The target is a DUF3850 domain-containing protein from Thomasclavelia.

Target sequence: MVHEKLKMKGRHEIMIKTHELDVTASKFSELLESNYKIIKQNDYEQNDYILFREIETVEEEVSYTSKSQLTQIKQIINDEGIKEGYVLAVLNKI

Starting binder sequence: MEEAVRELVRKLRELVESGGSPNEAAQLYVQFLRENPDADSEQISLARKAFKEAMREIARLRQ

Predicted complex (target, then binder):
């Protein structure tokens, strides 16, 4: 069913997806400093959006901070230098 | 709470129709989550669905 979704809608339709990822404060800071991030493999495709939401742990409780960053995937790289199950996402910050 | 989700859906729909940006849609969604910390899983799921559909429509209109 899932792999037939684009076929059922016709091959002329491009479906850009939006993903959410929770990231720790240190990982969020890394995002602000670079245009790429290693993330766990998923159905990411070029031009998809990722909304990064910062989380923090205080006394073993996870909560969202006020920080978020919307990005768009410029490229997904999955080559020999990347840990299995992960990909390198080249991102444009929005 | 149900009214908060309906309000988010309305705002997202109006944003899409007015030619709004992906970042504006994300901010409406994040603001909903901040303002409704006690929303249950169903209400969060509906908000997320509305957000993602708005993002898809914005992307389609910009192609």
């Amino acid at each position: 069913m899932v792999h037939e979704k684009l076929k059922m809608k016709g091959r002329h339709e491009i479906m850009i997806k939006t993903h959410e990822l929770d990231v720790t404060a240190s990982k969020f800071s890394e995002l602000l400093e670079s245009n790429y991030k290693i993330i766990k493999q998923n159905d990411y495709e070029q031009n998809d959006y990722i909304l990064f939401r910062e989380i923090e742990t205080v006394e073993e409780e996870v909560s969202y901070t006020s920080k978020s960053q919307l990005t768009q995937i410029k490229q997904i790289i999955n080559d020999e230098g990347i840990k299995e199950g992960y990909v390198l996402a080249v991102l444009n910050k929005i | 709470m149900e009214e908060a989700v309906r309000e988010l859906v309305r705002k997202l729909r109006e944003l899409v129709e007015s030619g709004g940006s992906p970042n504006e849609a994300a901010q409406l969604y994040v603001q909903f989550l901040r303002e409704n910390p006690d929303a249950d899983s169903e209400q969060i799921s509906l908000a997320r669905k509305a957000f993602k559909e708005a993002m898809r429509e914005i992307a389609r209109l910009r192609q």

All structures and binding outcomes described here are computed predictions rather than measurements.

## Candidate 1: V30L and R48K

In the binder's second helix, V30 grazes target L51 and S68; in its third, R48 packs against target E20 in a salt bridge. The V30L/R48K variant is predicted to bind more strongly than the starting design and becomes the incumbent.

L30 packs against target L51 and R53, while K48 only brushes E20. Binder N23 gains packing and a backbone hydrogen bond with target I94, and binder R34 loses its hydrogen bond to the target S66 backbone. Leucine's longer reach plausibly outweighs the lost salt bridge.

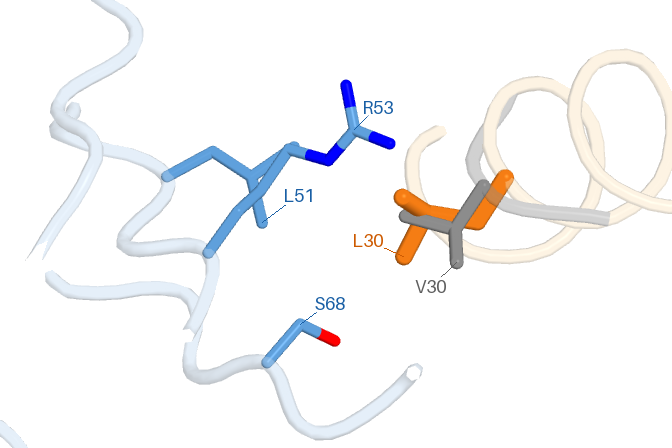
V30L beside target L51, R53 and S68, with the old side chain gray, the new one orange and target residues blue. The close-ups each come from a single predicted structure, whose polar contacts are dashed; the text goes by what most predictions agree on, which may be fewer bonds.

## Candidate 2: L30Y and K52T

Consider L30Y and K52T, which replace the leucine against target L51 and R53 and the third-helix lysine against target T18. Relative to the incumbent, predicted affinity is greatly lowered.

No reliable binding arrangement emerges. Tyrosine may be too bulky, or threonine too short to cover T18.

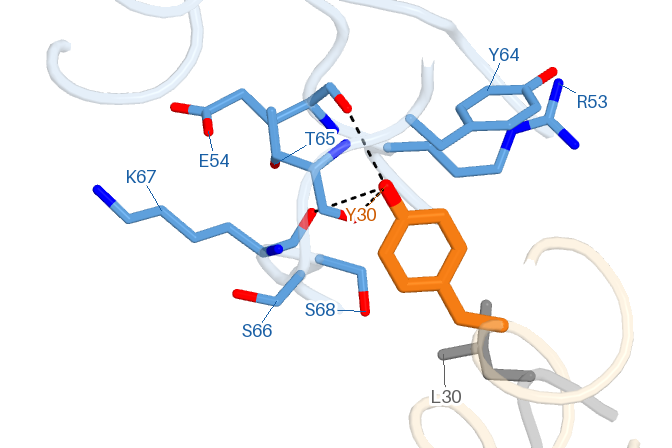
L30Y near target R53, S66 and S68.

## Candidate 3: K48H and K52R

Binder K48 lightly touches target E20, and K52 rests on target T18. With K48H and K52R applied, modelled binding is sharply reduced.

H48 packs and hydrogen-bonds with target E20 and R53, and R52 forms a salt bridge with E20. The binder shifts toward target S66 and S68, however, losing its hold on Y49 and I94. The new polar contacts apparently cannot compensate.

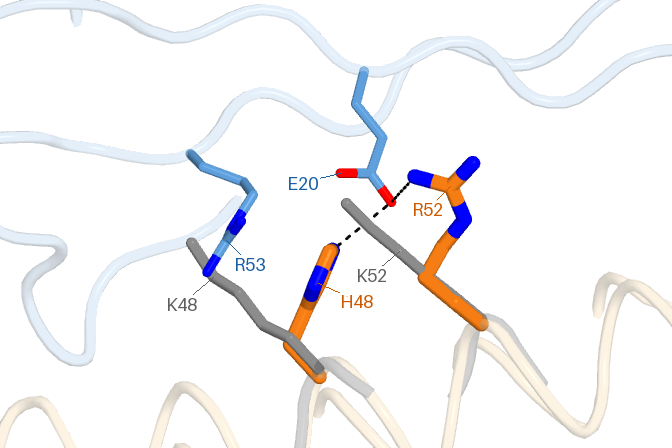
K48H and K52R with target E20 and R53, the two binders superposed.

## Candidate 4: F51M and K52R

These replacements alter neighbors in the third helix: F51, which lies against target T18 and L51, and K52, which also meets T18. Predicted recognition of the target is far poorer.

The complex cannot be placed with confidence. Flexible methionine may substitute poorly for a broad, rigid ring, although its effect is not isolated.

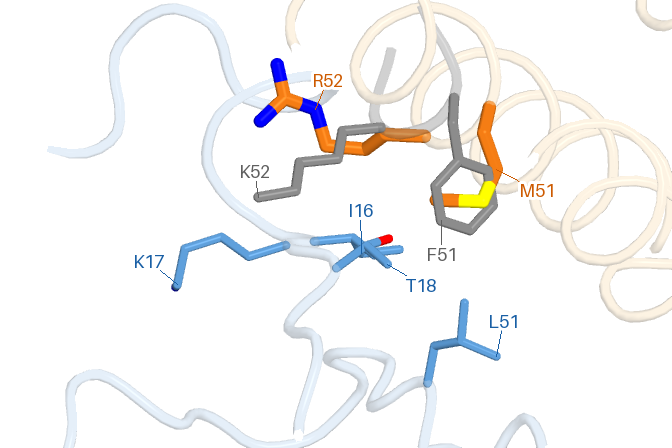
F51M and K52R near target I16, K17, T18 and L51.

## Candidate 5: F51H and R56H

Histidine replaces both F51, packed on target T18 and L51, and R56, which skims target M15 and I16. Computed binding deteriorates severely against the incumbent.

The binder docks differently, with H51 barely reaching target L51 and L70 and H56 packing and hydrogen-bonding with S66. A smaller, more polar ring probably suits this largely nonpolar patch less well than phenylalanine.

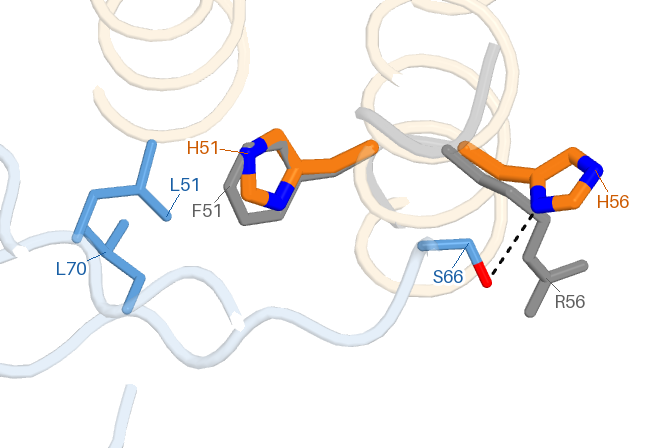
F51H and R56H with target L51, S66 and L70, the two binders superposed.

## Candidate 6: M55W and R56L

Binder M55 sits against target T18, Y49 and L70, beside R56 and its light contact with M15 and I16. What M55W and R56L produce is much weaker predicted binding.

In a different orientation, W55 spreads across the target's strands and hydrogen-bonds to E20, while L56 moves to target L51 and R53. Tryptophan may not fit the original site, and its extensive contacts elsewhere do not rescue the design.

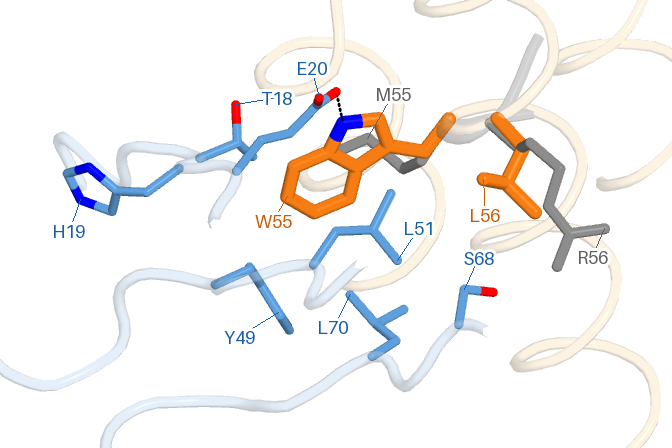
M55W and R56L with target T18, E20, Y49, L51 and L70, the two binders superposed.

## Candidate 7: Y29G and R56Q

In the second helix, Y29 hydrogen-bonds to target E20 and packs on E20 and L51; R56 has only marginal contact with target M15 and I16. The Y29G/R56Q variant is expected to bind far more weakly than the incumbent.

No dependable complex is found. Glycine removes both ring and hydroxyl and tends to destabilize helices, making it the likelier cause.

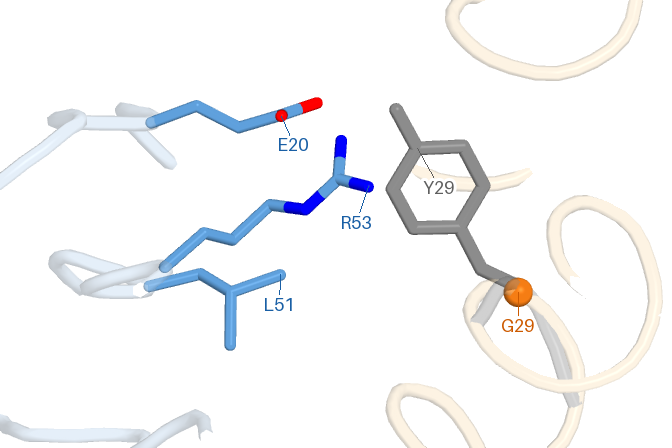
Y29G overlaid on the incumbent's pose, near target E20, L51 and R53.

## Candidate 8: Y29F and M55E

Consider Y29F, which removes the hydroxyl from the residue bonded to target E20, together with M55E, which puts a charge against target T18, Y49 and L70. Predicted affinity falls steeply.

The binder adopts another pose, with F29 on target L70 and E55 just reaching S68. Either the missing hydrogen bond or the cost of burying a carboxylate could be responsible.

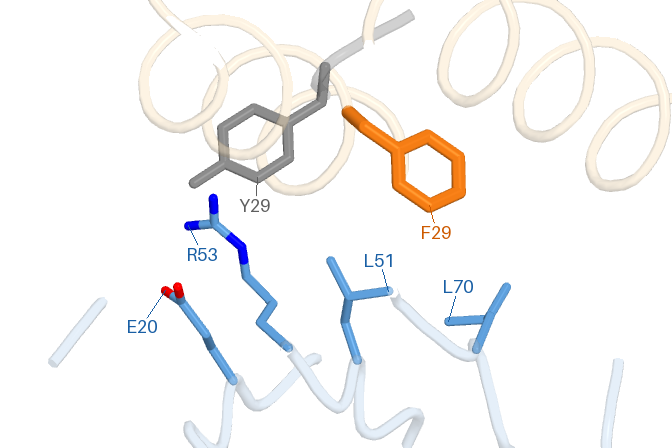
Y29F with target E20, L51, R53 and L70.

## Candidate 9: Q27I and Y29W

Binder Q27 brushes target S68, while Y29 engages E20 and L51. With Q27I and Y29W applied, computed binding is greatly diminished.

The placement of the binder becomes uncertain. Tryptophan is aromatic but larger, with its hydrogen-bond donor differently positioned, so it may not reproduce tyrosine's fit.

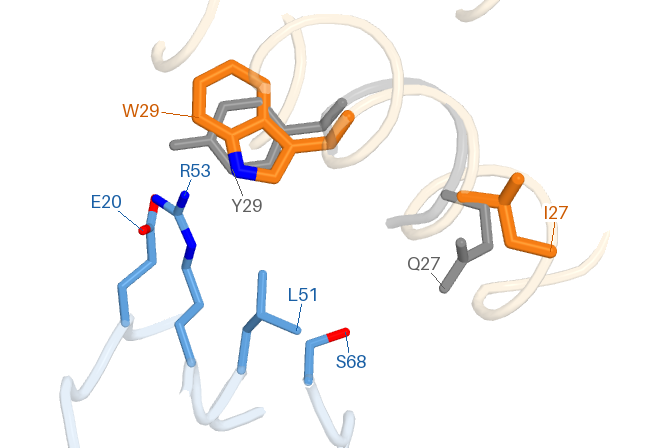
Q27I and Y29W overlaid on the incumbent's pose, near target E20, L51, R53 and S68.

## Candidate 10: D40S and K52R

D40 lies in a binder loop without persistent target contact, and K52 packs on target T18. In the D40S/K52R variant, predicted recognition is essentially intact, but the incumbent is retained.

S40 also stays clear of the target, and R52 touches T18 only lightly. Arginine can evidently be tolerated here, which points toward the accompanying replacements in candidates 3 and 4.

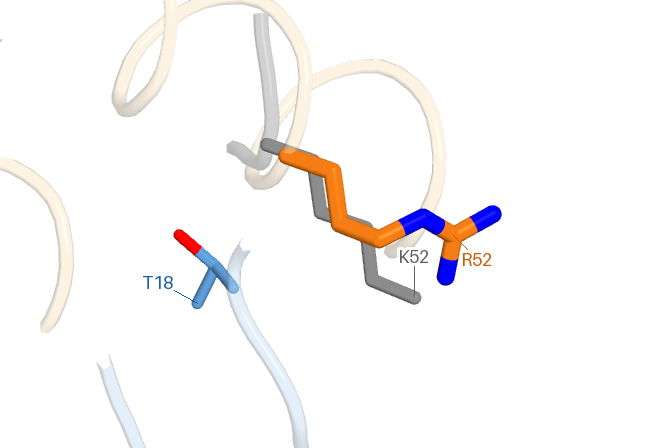
K52R beside target T18.

## Candidate 11: F51I and R56Y

F51I alters the residue covering target T18 and L51, and R56Y the one skirting M15 and I16. Modelled binding deteriorates markedly against the incumbent.

No convincing pose results. Isoleucine is nonpolar but shorter and branched near the backbone, so hydrophobicity alone may not suffice at position 51; the new tyrosine could also interfere.

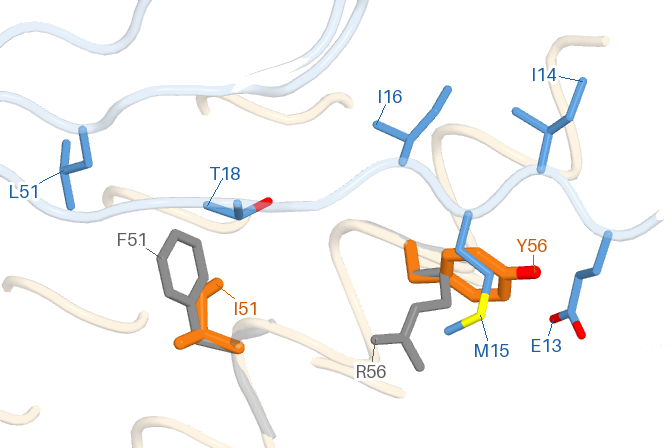
F51I and R56Y overlaid on the incumbent's pose, near target M15, I16, T18 and L51.

## Candidate 12: A26V and K48R

A26, in the second helix, scarcely reaches target L70, and K48 grazes target E20. What A26V and K48R produce is tighter predicted binding. This candidate becomes the incumbent, carrying L30 forward with V26 and the original R48.

V26 packs on target L51 and L70, and R48 recovers its salt bridge with E20. Binder L30 stops packing on L51 but remains against R53. Filling a nonpolar gap and restoring a charge pair may both contribute.

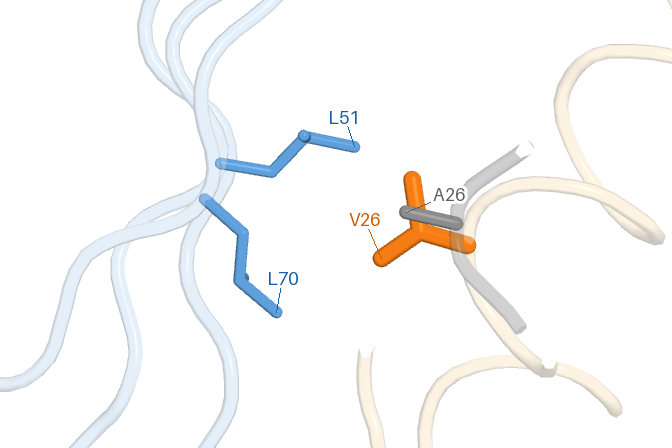
A26V beside target L51 and L70.

## Candidate 13: N23Q and S45A

Binder N23 packs on target I94 and hydrogen-bonds to its backbone, whereas S45, in the third helix, has no lasting contact. The N23Q/S45A variant is predicted to bind on par with the incumbent, which stays in place.

Q23 keeps the packing without the hydrogen bond, suggesting that this bond is dispensable. A45 remains away from the target.

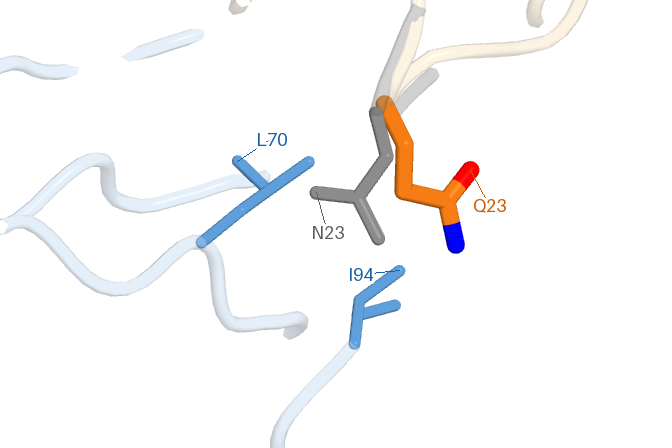
N23Q near target L70 and I94.

## Candidate 14: S21T and K52R

Consider S21T, in a binder loop with no stable target contact, and K52R, at the lysine resting on target T18. Relative to the incumbent, predicted affinity is lowered.

T21 makes no steady contact either, and R52 hydrogen-bonds to the backbone of T18. These contacts do not explain the decline. Given candidate 10, threonine might be disturbing the start of the second helix.

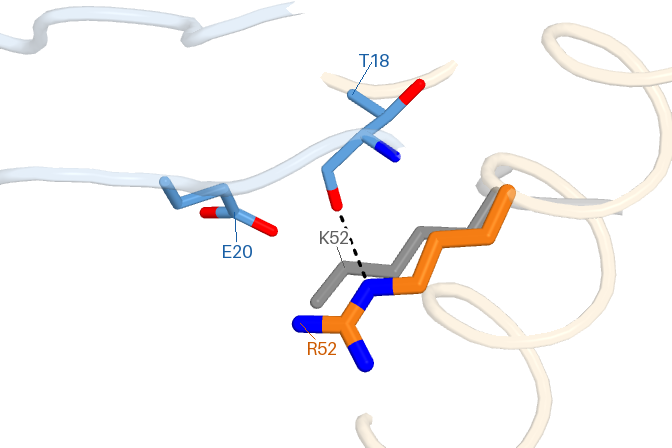
K52R near target T18 and E20.

## Candidate 15: V26A and Q63R

V26 packs on target L51 and L70, while the binder's terminal Q63 has no regular contact. With V26A and Q63R applied, modelled binding is reduced.

A26 merely grazes L70, and R63 brushes target N47. Binder L30 regains L51, but N23 loses its packing on I94. Since R48 is still present, the result supports a contribution from valine itself, although Q63R prevents a clean comparison.

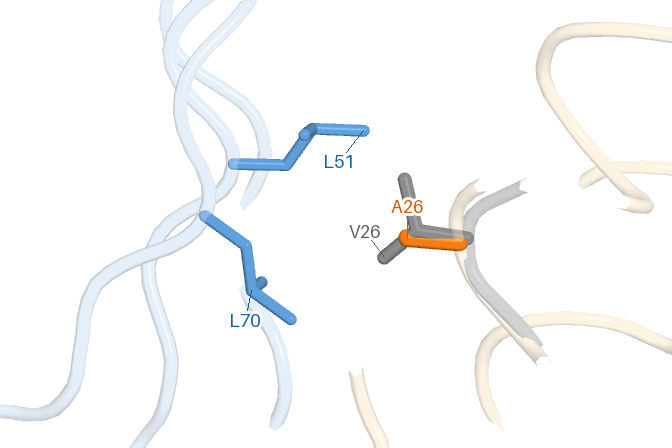
V26A beside target L51 and L70.

## Candidate 16: Y29P and M55R

These replacements affect Y29, against target E20 and L51, and M55, against target T18, Y49 and L70. Predicted recognition is much poorer.

No trustworthy arrangement is obtained. Proline is likely to disrupt the second helix, and arginine brings charge to a mostly nonpolar site; either could suffice.

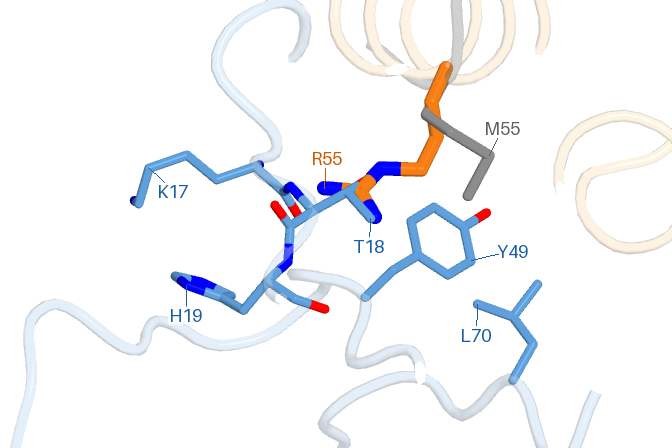
M55R overlaid on the incumbent's pose, near target T18, Y49 and L70.

## Candidate 17: P22F and R48Y

P22 opens the second helix and rests on target Y49, while R48 pairs with target E20. With P22F and R48Y, computed binding deteriorates drastically.

The binder has no well-defined position. Phenylalanine may crowd the space that compact proline occupies, and tyrosine cannot supply a salt bridge.

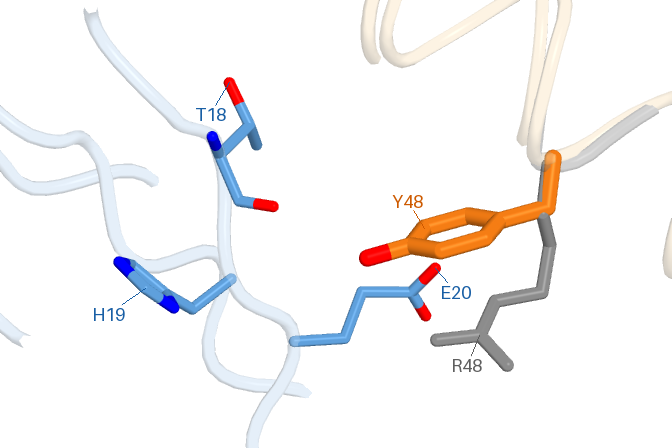
R48Y overlaid on the incumbent's pose, near target T18, H19 and E20.

## Candidate 18: R48K and F51I

Binder R48 forms the salt bridge to target E20, and F51 covers target T18 and L51. What R48K and F51I produce is far weaker predicted binding.

The pose is unresolved. Lysine at position 48 is tolerated in candidate 1, whereas F51I recurs from candidate 11, so loss of the phenyl ring is the more probable cause.

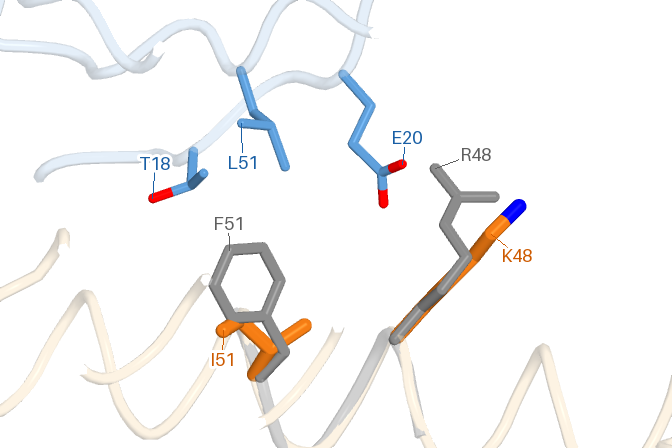
R48K and F51I overlaid on the incumbent's pose, near target T18, E20 and L51.

## Candidate 19: V26L and Y29H

V26 lies against target L51 and L70, one helical turn from Y29 and its contacts with E20 and L51. The V26L/Y29H variant is expected to bind much more weakly than the incumbent.

L26 retains both partners, but H29 only skims E20. Binder K52 gains packing on E20, while L30 loses target R53 and F51 loses T18. Histidine is probably too short to do tyrosine's work, though the larger leucine may also displace its neighbors.

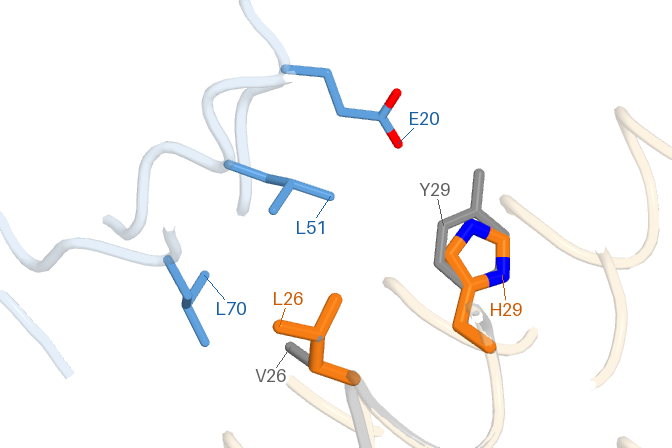
V26L and Y29H with target E20, L51 and L70, the two binders superposed.

## What the target favors

The best design is candidate 12, which differs from the start by A26V and V30L. It has a confidently modelled interface and is predicted to bind far better than the starting design.

Final binder sequence: MEEAVRELVRKLRELVESGGSPNEAVQLYLQFLRENPDADSEQISLARKAFKEAMREIARLRQ

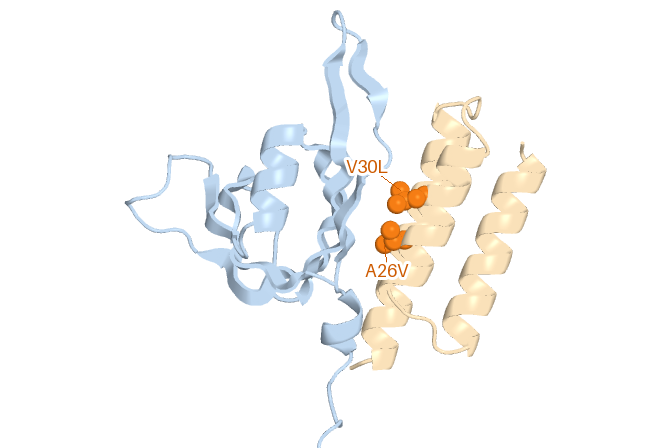
The final complex, with the target pale blue, the binder pale orange and side chains that differ from the start as orange spheres.

The predictions favor two helices covering the target's strand residues T18, Y49, L51 and L70 with closely fitted nonpolar side chains. Phenylalanine at binder position 51 and methionine at 55 cover much of this surface, while tyrosine at 29 combines packing on target L51 with a hydrogen bond to E20. Every candidate altering one of these positions fares far worse, although always with a second replacement present.

Around this core, the favored choices are valine at 26 against target L51 and L70, leucine at 30 against R53, and arginine at 48 opposite E20. Binder P22, K52, R56 and A59 complete the contact with target Y49, T18, M15 and I16, respectively. Position 23 appears to accept asparagine or glutamine against target I94, and the noncontacting positions 40 and 45 tolerate the small residues tried.

The predictions argue against charge or great bulk at 55, large aromatics at 22 or 30, and replacement of the rings at 29 and 51, even by similar ones. They favor modest enlargement of side chains that barely reach the target, and give no support to gaining contacts at the expense of the established pose.